The target was the effector component of propane 2-monooxygenase from the Terrabacteria group: MSSMQFGAATEFSNKCGVTLMNTPIGRVVAEVMGAKEGVELTEYPSMIRVDGVKLLSFDYDELTEALGEEFDGSIFEEISSTHYGRMVHLDDKTMLFASPEDAAEYIGFDLTAK

The starting binder was an antibody Fv: VH: QVQLQESGPGLVKPSETLSLTCTVSGFSSVLPSVHWVRQAPGKGLEWLGVINALLRTYYNTPFTSRLTISVDTSKNQFSLKLSSVTAADTAVYYCARLFIYEPGHWGQGTLVTVSS VL: EIVLTQSPDFQSVTPKEKVTITCRASQSVSNNLHWYQQKPDQSPKLLIKHASQLQSGIPSRFSGSGSGTDFTLTINSLEAEDAATYYCQQSKSKPWTFGQGTKLEIK

A model of the two together, with the target as the first chain:
Amino acid sequence: MSSMQFGAATEFSNKCGVTLMNTPIGRVVAEVMGAKEGVELTEYPSMIRVDGVKLLSFDYDELTEALGEEFDGSIFEEISSTHYGRMVHLDDKTMLFASPEDAAEYIGFDLTAK
Amino acid sequence: QVQLQESGPGLVKPSETLSLTCTVSGFSSVLPSVHWVRQAPGKGLEWLGVINALLRTYYNTPFTSRLTISVDTSKNQFSLKLSSVTAADTAVYYCARLFIYEPGHWGQGTLVTVSS
Amino acid sequence: EIVLTQSPDFQSVTPKEKVTITCRASQSVSNNLHWYQQKPDQSPKLLIKHASQLQSGIPSRFSGSGSGTDFTLTINSLEAEDAATYYCQQSKSKPWTFGQGTKLEIK
Repeated sequence: MSSMQFGAATEFSNKCGVTLMNTPIGRVVAEVMGAKEGVELTEYPSMIRVDGVKLLSFDYDELTEALGEEFDGSIFEEISSTHYGRMVHLDDKTMLFASPEDAAEYIGFDLTAK
Repeated sequence: QVQLQESGPGLVKPSETLSLTCTVSGFSSVLPSVHWVRQAPGKGLEWLGVINALLRTYYNTPFTSRLTISVDTSKNQFSLKLSSVTAADTAVYYCARLFIYEPGHWGQGTLVTVSS
Repeated sequence: EIVLTQSPDFQSVTPKEKVTITCRASQSVSNNLHWYQQKPDQSPKLLIKHASQLQSGIPSRFSGSGSGTDFTLTINSLEAEDAATYYCQQSKSKPWTFGQGTKLEIK
């Protein structure tokens, strides 16, 4: 199976992933994430797939330090294309959950906290 | 695991150019940001500058006219050049990956003495 | 440029006592303030990152606090091996800067 169906109320996979541009910025993000437990990288000429188990957390302060330039949500959106899982954008990070249920707390918290 | 090692001559004559190399090993495919810091004998740490993952350089204000930081990506070698040196430039010079989220690494440092 | 001023410059302390070192920034650095330990003839070693996050492998007697402009490094129950010079460093804006250092000696 080369593709998974998304949008079902239940998923049979605890994986999530995002496709990044294979640019200097995208490679920095991939390097930081690839050092984390359960994260796999697949490099293509123009793209890098980042696949994780249960959660991928893209912390902007961590990425800023790794890059040597400010990294924020707009830069993350600029270098990312497709993903599978539930993506949540916060002020200080982007989180990608394998399960919509696990994401629900952050969506509700995000709405009520603002 | 990333490792950094400074190398270069330990003695430089006044008015000449101090030239150091930092060799980075144990790396991934990503070019790291490399910082240069120095410490005069008995003094504190002084940040000199950085070349970041986008190949942009930033220099501390007193050094902008004399300092060049560069990289040879084919050799994973970072270079520091400081021109027109005086005795005040005598210091231990460090290259460092100041990525605080793990692992952060400093080279062991190399003493450069500016003397006639 | 953000100037970091440490206090004290020097302190002689008895083992087992609590030590407090402060760092004041000339303008806000948020939590982008880090603490290093440097022993004679060694490279600096990161102790605390982002004001309060203890680096892996650093003894739990070290702690950091503060935000904005005022920061504190605390050593609970000082040990002889803690004799060193301590530096704060900000990564909020370039040029990055270090405090002037605080030298700790054991009585």

The site was largely helical and acidic, comprising target residues Pro24, Ile25, Arg27, Val28 and Glu31 and a stretch from Asp59 to the loop at Gly68 and Glu69. Antibody residues are marked HC (heavy chain) or LC (light chain) and numbered sequentially along each chain. Initially, HC Ser28 and HC Val30 lay against target Glu31, CDR-H2 engaged the loop, and CDR-H3 covered the helix preceding it. Every effect on binding reported here came from a computed interface score on modelled structures, not from experiment.

The swap HC Glu102→Lys was predicted to be harmless but no improvement. This CDR-H3 glutamate had no stable target contact, whereas lysine rested against target Ala35. Neighboring CDR-H3 residues lost contacts with target Asp61, Glu62 and Glu65, which may have offset that gain. The starting design remained the parent, the running best from which mutants were made.

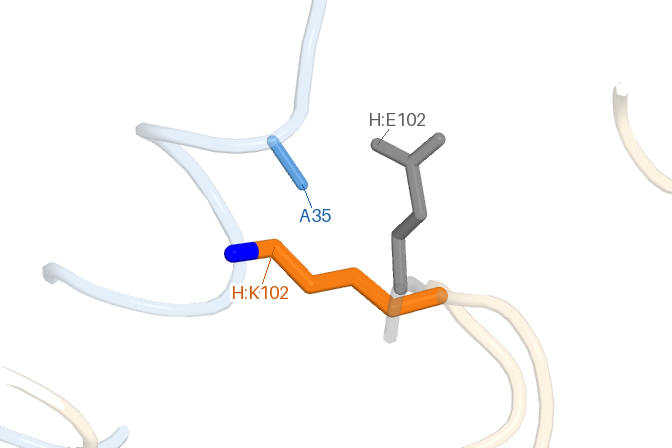
HC Glu102→Lys beside target Ala35, with the old binder laid onto the new pose (old side chain gray, new orange, target blue). Throughout, dashed lines are the polar contacts of just the one model drawn; the discussion ignores those that don't recur across predictions.

HC Ser33→Asn was computed to be favorable. In CDR-H1, serine had only grazed target Ala66, Leu67 and Gly68, while asparagine hydrogen-bonded to the backbone of target Glu65 and Ala66. The longer amide probably reached groups exposed at the helix end, outweighing the lost packing of HC Phe99 on target Glu62. This mutant became the parent.

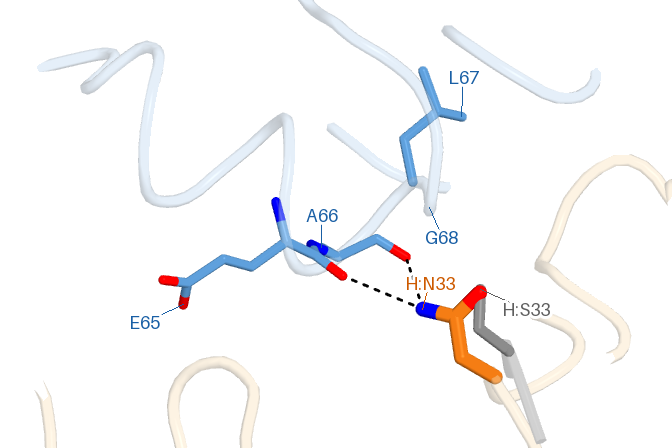
HC Ser33→Asn with target Glu65, Ala66, Leu67 and Gly68.

HC Asn52→Leu was predicted to weaken binding greatly and was discarded. The CDR-H2 asparagine had sat against target Gly68, hydrogen-bonding to its backbone and to target Glu69. The mutant could not be placed reliably, so its contacts were unknown, but the inability of a leucine side chain to form those bonds was a likely cause.

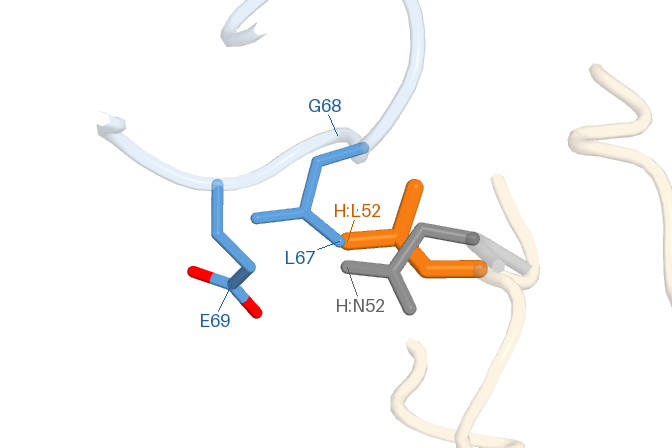
HC Asn52→Leu laid onto the parent's pose, with target Leu67, Gly68 and Glu69.

LC Lys94→Arg left the score essentially unchanged, and the parent was retained. Either side chain hydrogen-bonded from CDR-L3 to the backbone of target Gly68, suggesting that the long, basic donors were interchangeable here.

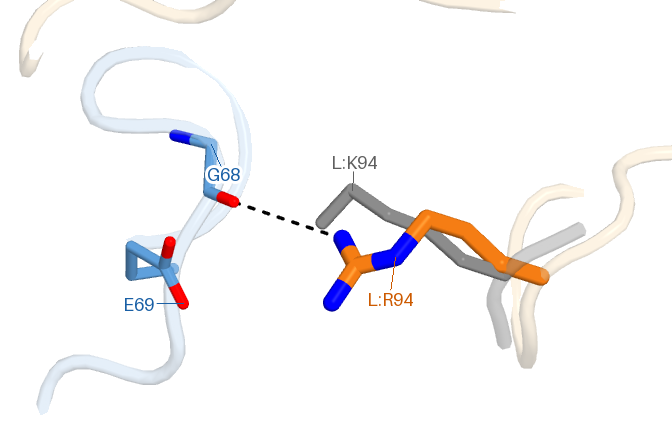
LC Lys94→Arg near target Gly68 and Glu69.

The mutant HC Asn52→His + HC Ile100→Ser was inferior by the score and was not kept. Histidine exchanged the hydrogen bonds to target Gly68 and Glu69 for bonding to the Glu65 backbone, and lay against Glu65, Leu67 and Gly68. At HC 100, either residue only brushed target Glu65. The pose shifted: HC His35, HC Leu54 and HC Tyr58 gained contacts, while HC Val30 lost target Val28 and HC Ala53 lost its backbone bond and packing with target Leu67. The bulkier ring may have displaced CDR-H2, although neither swap was isolated.

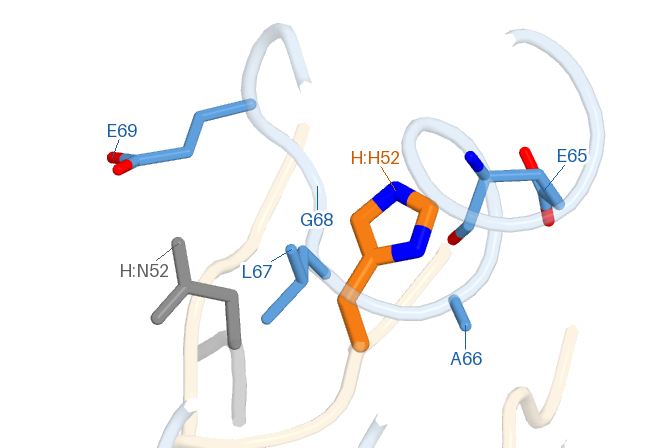
HC Asn52→His with target residues Glu65 through Glu69.

HC Ser29→Lys + LC Lys94→Thr was computed to be neutral, and the parent stood. HC Ser29 had hydrogen-bonded to target Glu31, whereas lysine merely skimmed target Glu31 and Glu43. LC Thr94 lost the bond to the target Gly68 backbone. Both interactions therefore appeared dispensable.

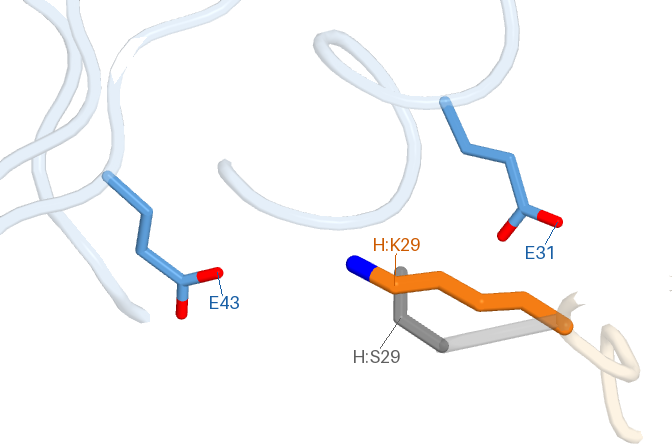
HC Ser29→Lys near target Glu31 and Glu43.

HC Asn33→Thr was predicted to be harmful, so asparagine stayed. Threonine kept the hydrogen bond to the backbone of target Ala66 but not that to Glu65, and HC Ala53 no longer packed against target Leu67. A shorter, branched side chain presumably fitted the helix end less well.

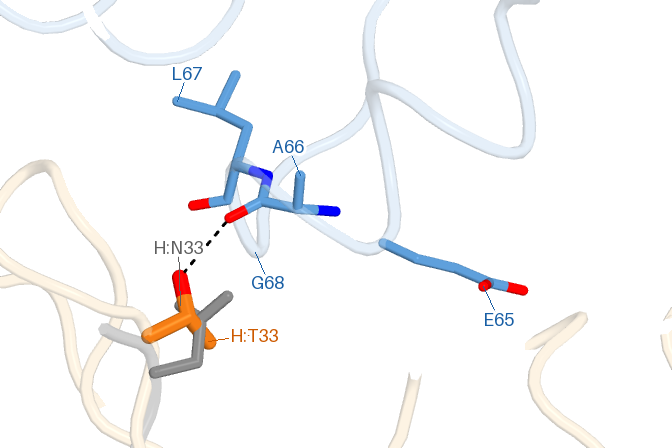
HC Asn33→Thr with target residues Glu65 through Gly68.

HC Leu54→Lys + HC Tyr58→Arg was computed to be strongly unfavorable and was dropped. In the parent, the leucine had nestled against target Pro24, Ile25 and Leu67, and the tyrosine had packed against and hydrogen-bonded to target Glu69. No dependable pose emerged for the mutant. Placing charge on a nonpolar patch and removing the aromatic ring were both plausible costs, but they could not be separated.

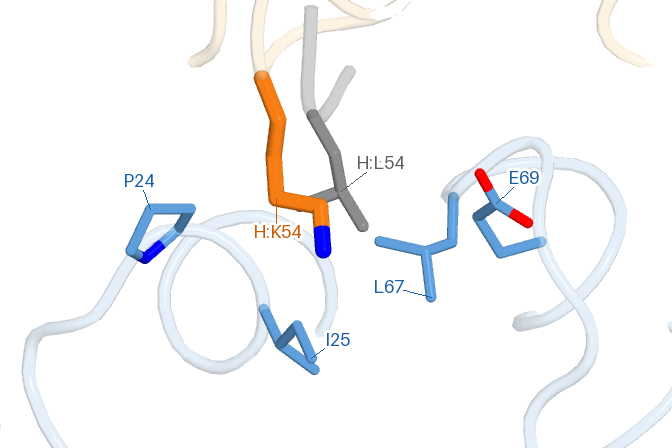
HC Leu54→Lys laid onto the parent's pose, with target Pro24, Ile25, Leu67 and Glu69.

LC Asn32→Lys was predicted to strengthen binding. The CDR-L1 asparagine had made no lasting contact, whereas lysine formed a salt bridge with target Asp61. Its length and positive charge probably let the light chain reach this acidic part of the helix. The swap was carried forward.

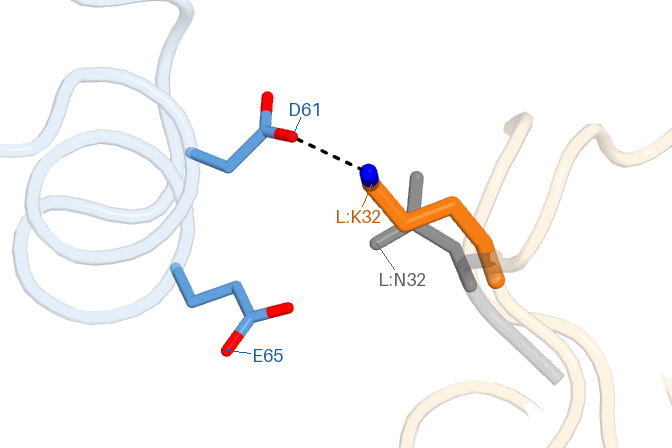
LC Asn32→Lys with target Asp61 and Glu65.

With HC Ile100→Thr, predicted binding hardly moved, and the parent was unchanged. Isoleucine had made only marginal contact with target Glu65 and threonine had no consistent partner, so little was apparently lost or gained.

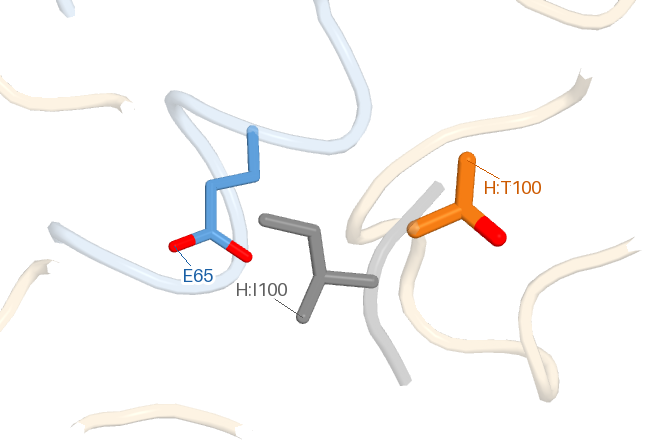
HC Ile100→Thr beside target Glu65.

By the score, HC Asn33→Tyr was inferior, and it was set aside. Asparagine in this parent hydrogen-bonded to the backbone of target Ala66; tyrosine instead leaned on target Ala66 and Gly68. Together with the serine and threonine results, this suggested a preference for a polar group of intermediate reach, which added bulk could not replace.

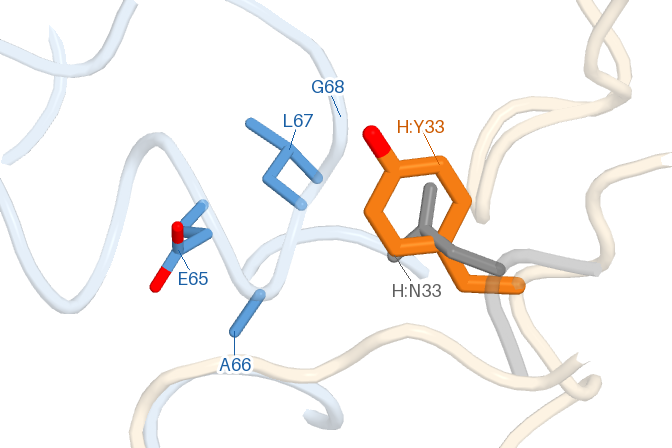
HC Asn33→Tyr with target Glu65, Ala66, Leu67 and Gly68.

HC Phe99→Ser + HC Ile100→Thr was predicted to be helpful and became the parent. Phenylalanine had packed against target Glu65 and Ala66, whereas serine scarcely reached Glu65. Threonine, replacing a glancing contact, now hydrogen-bonded to that glutamate through both backbone and side chain. Because the threonine swap alone had been neutral, removing the ring may have let CDR-H3 settle into a bonding position. The serine swap was not tested alone and might have sufficed.

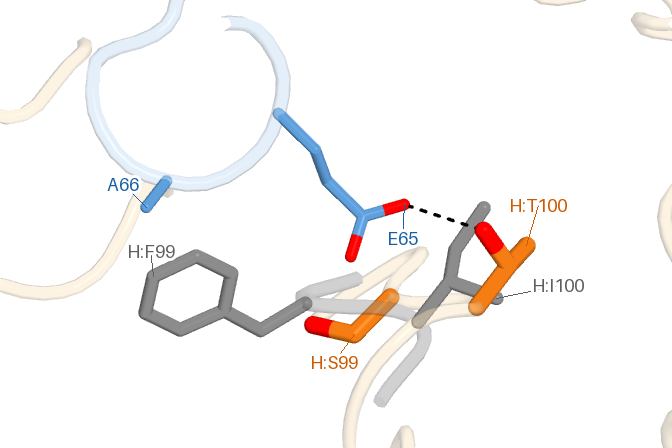
HC Phe99→Ser + HC Ile100→Thr with target Glu65 and Ala66.

HC Val34→Ile made no appreciable computed difference and was not adopted. Neither residue engaged the target steadily from this CDR-H1 position, consistent with a conservative swap outside the contact surface.

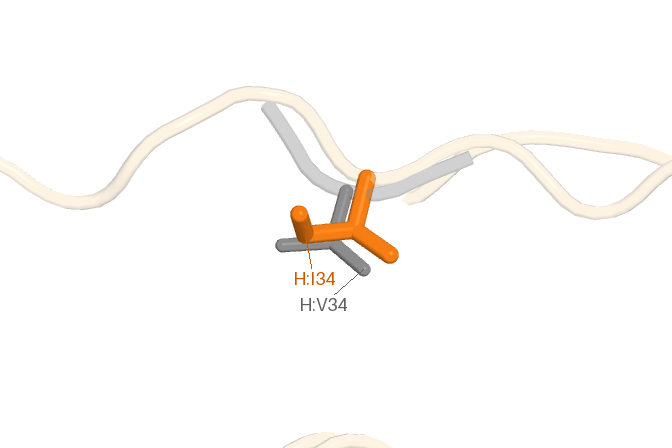
HC Val34→Ile, with no target residue close enough to be drawn.

A large loss of binding was predicted for HC Leu54→Glu + HC Tyr101→Phe, which was rejected. The leucine had covered target Pro24, Ile25 and Leu67, while the tyrosine had lain along target Asp61, Glu62 and Glu65, its backbone bonding to Glu65. The mutant's pose was too uncertain to assign contacts. Since phenylalanine preserves both ring and backbone, suspicion fell on the glutamate, a negative charge facing a nonpolar patch within an acidic site, though the pair did not establish this.

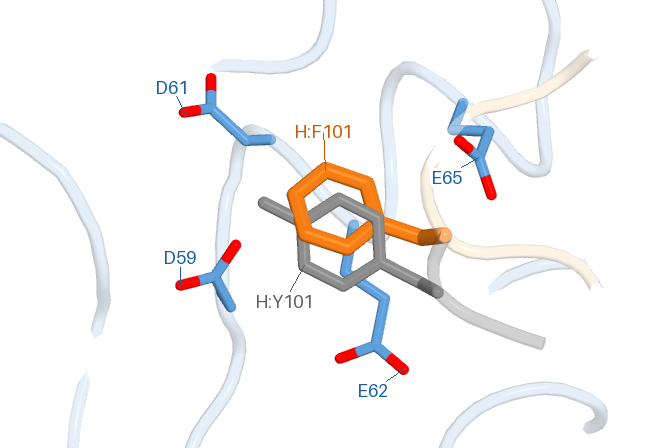
HC Tyr101→Phe laid onto the parent's pose, with target Asp59, Asp61, Glu62 and Glu65.

LC Gln53→Glu + LC Gln55→Val was predicted to be harmless, without benefit, and the parent was kept. These CDR-L2 positions lacked persistent target contacts before and after, which probably explained the indifference to charge and polarity.

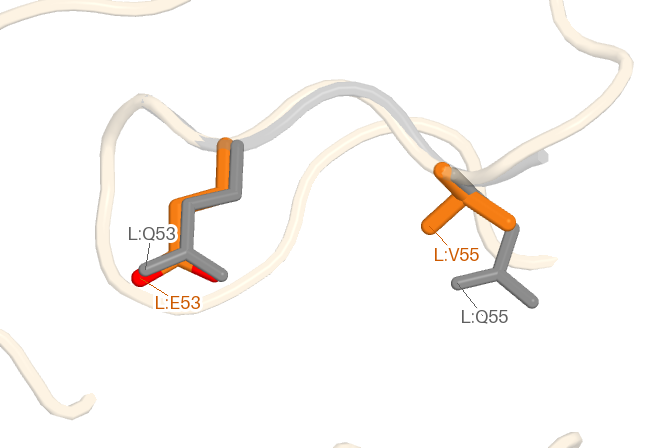
LC Gln53→Glu + LC Gln55→Val, with no target residue near enough to be shown.

The best design overall carried HC Ser33→Asn + HC Phe99→Ser + HC Ile100→Thr + LC Asn32→Lys. It was far superior to the start by the score, and its interface was modelled with confidence. Its sequence was: VH: QVQLQESGPGLVKPSETLSLTCTVSGFSSVLPNVHWVRQAPGKGLEWLGVINALLRTYYNTPFTSRLTISVDTSKNQFSLKLSSVTAADTAVYYCARLSTYEPGHWGQGTLVTVSS VL: EIVLTQSPDFQSVTPKEKVTITCRASQSVSNKLHWYQQKPDQSPKLLIKHASQLQSGIPSRFSGSGSGTDFTLTINSLEAEDAATYYCQQSKSKPWTFGQGTKLEIK

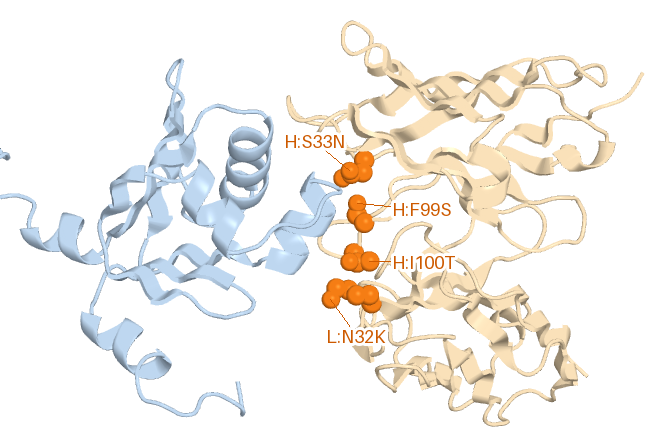
The final complex, with the target pale blue, the binder pale orange and side chains that differ from the start as orange spheres.

Taken together, the predictions favored a binder that met the helix end and loop at target Glu65 to Glu69 with closely fitted polar groups. Asparagine was preferred at HC 33 and HC 52, where it bonded to the target backbone, and the small hydroxyl pair HC Ser99 and HC Thr100 suited the surroundings of target Glu65. Positive charge was favored at LC 32, opposite target Asp61, while the patch of target Pro24, Ile25 and Leu67 appeared to call for a hydrophobic residue at HC 54. The modelled interface also included HC Arg56 and HC Tyr58 at target Glu69, HC Tyr101 along the acidic helix, HC Ala53 at target Leu67, and HC Ser28 and HC Val30 around target Glu31, although none was varied alone.

The predictions argued against leucine at HC 52, against shorter or aromatic side chains at HC 33 and, on the evidence of paired swaps only, against histidine at HC 52 or either charge at HC 54. Even on this acidic surface, added positive charge was computed to help only where it formed a salt bridge.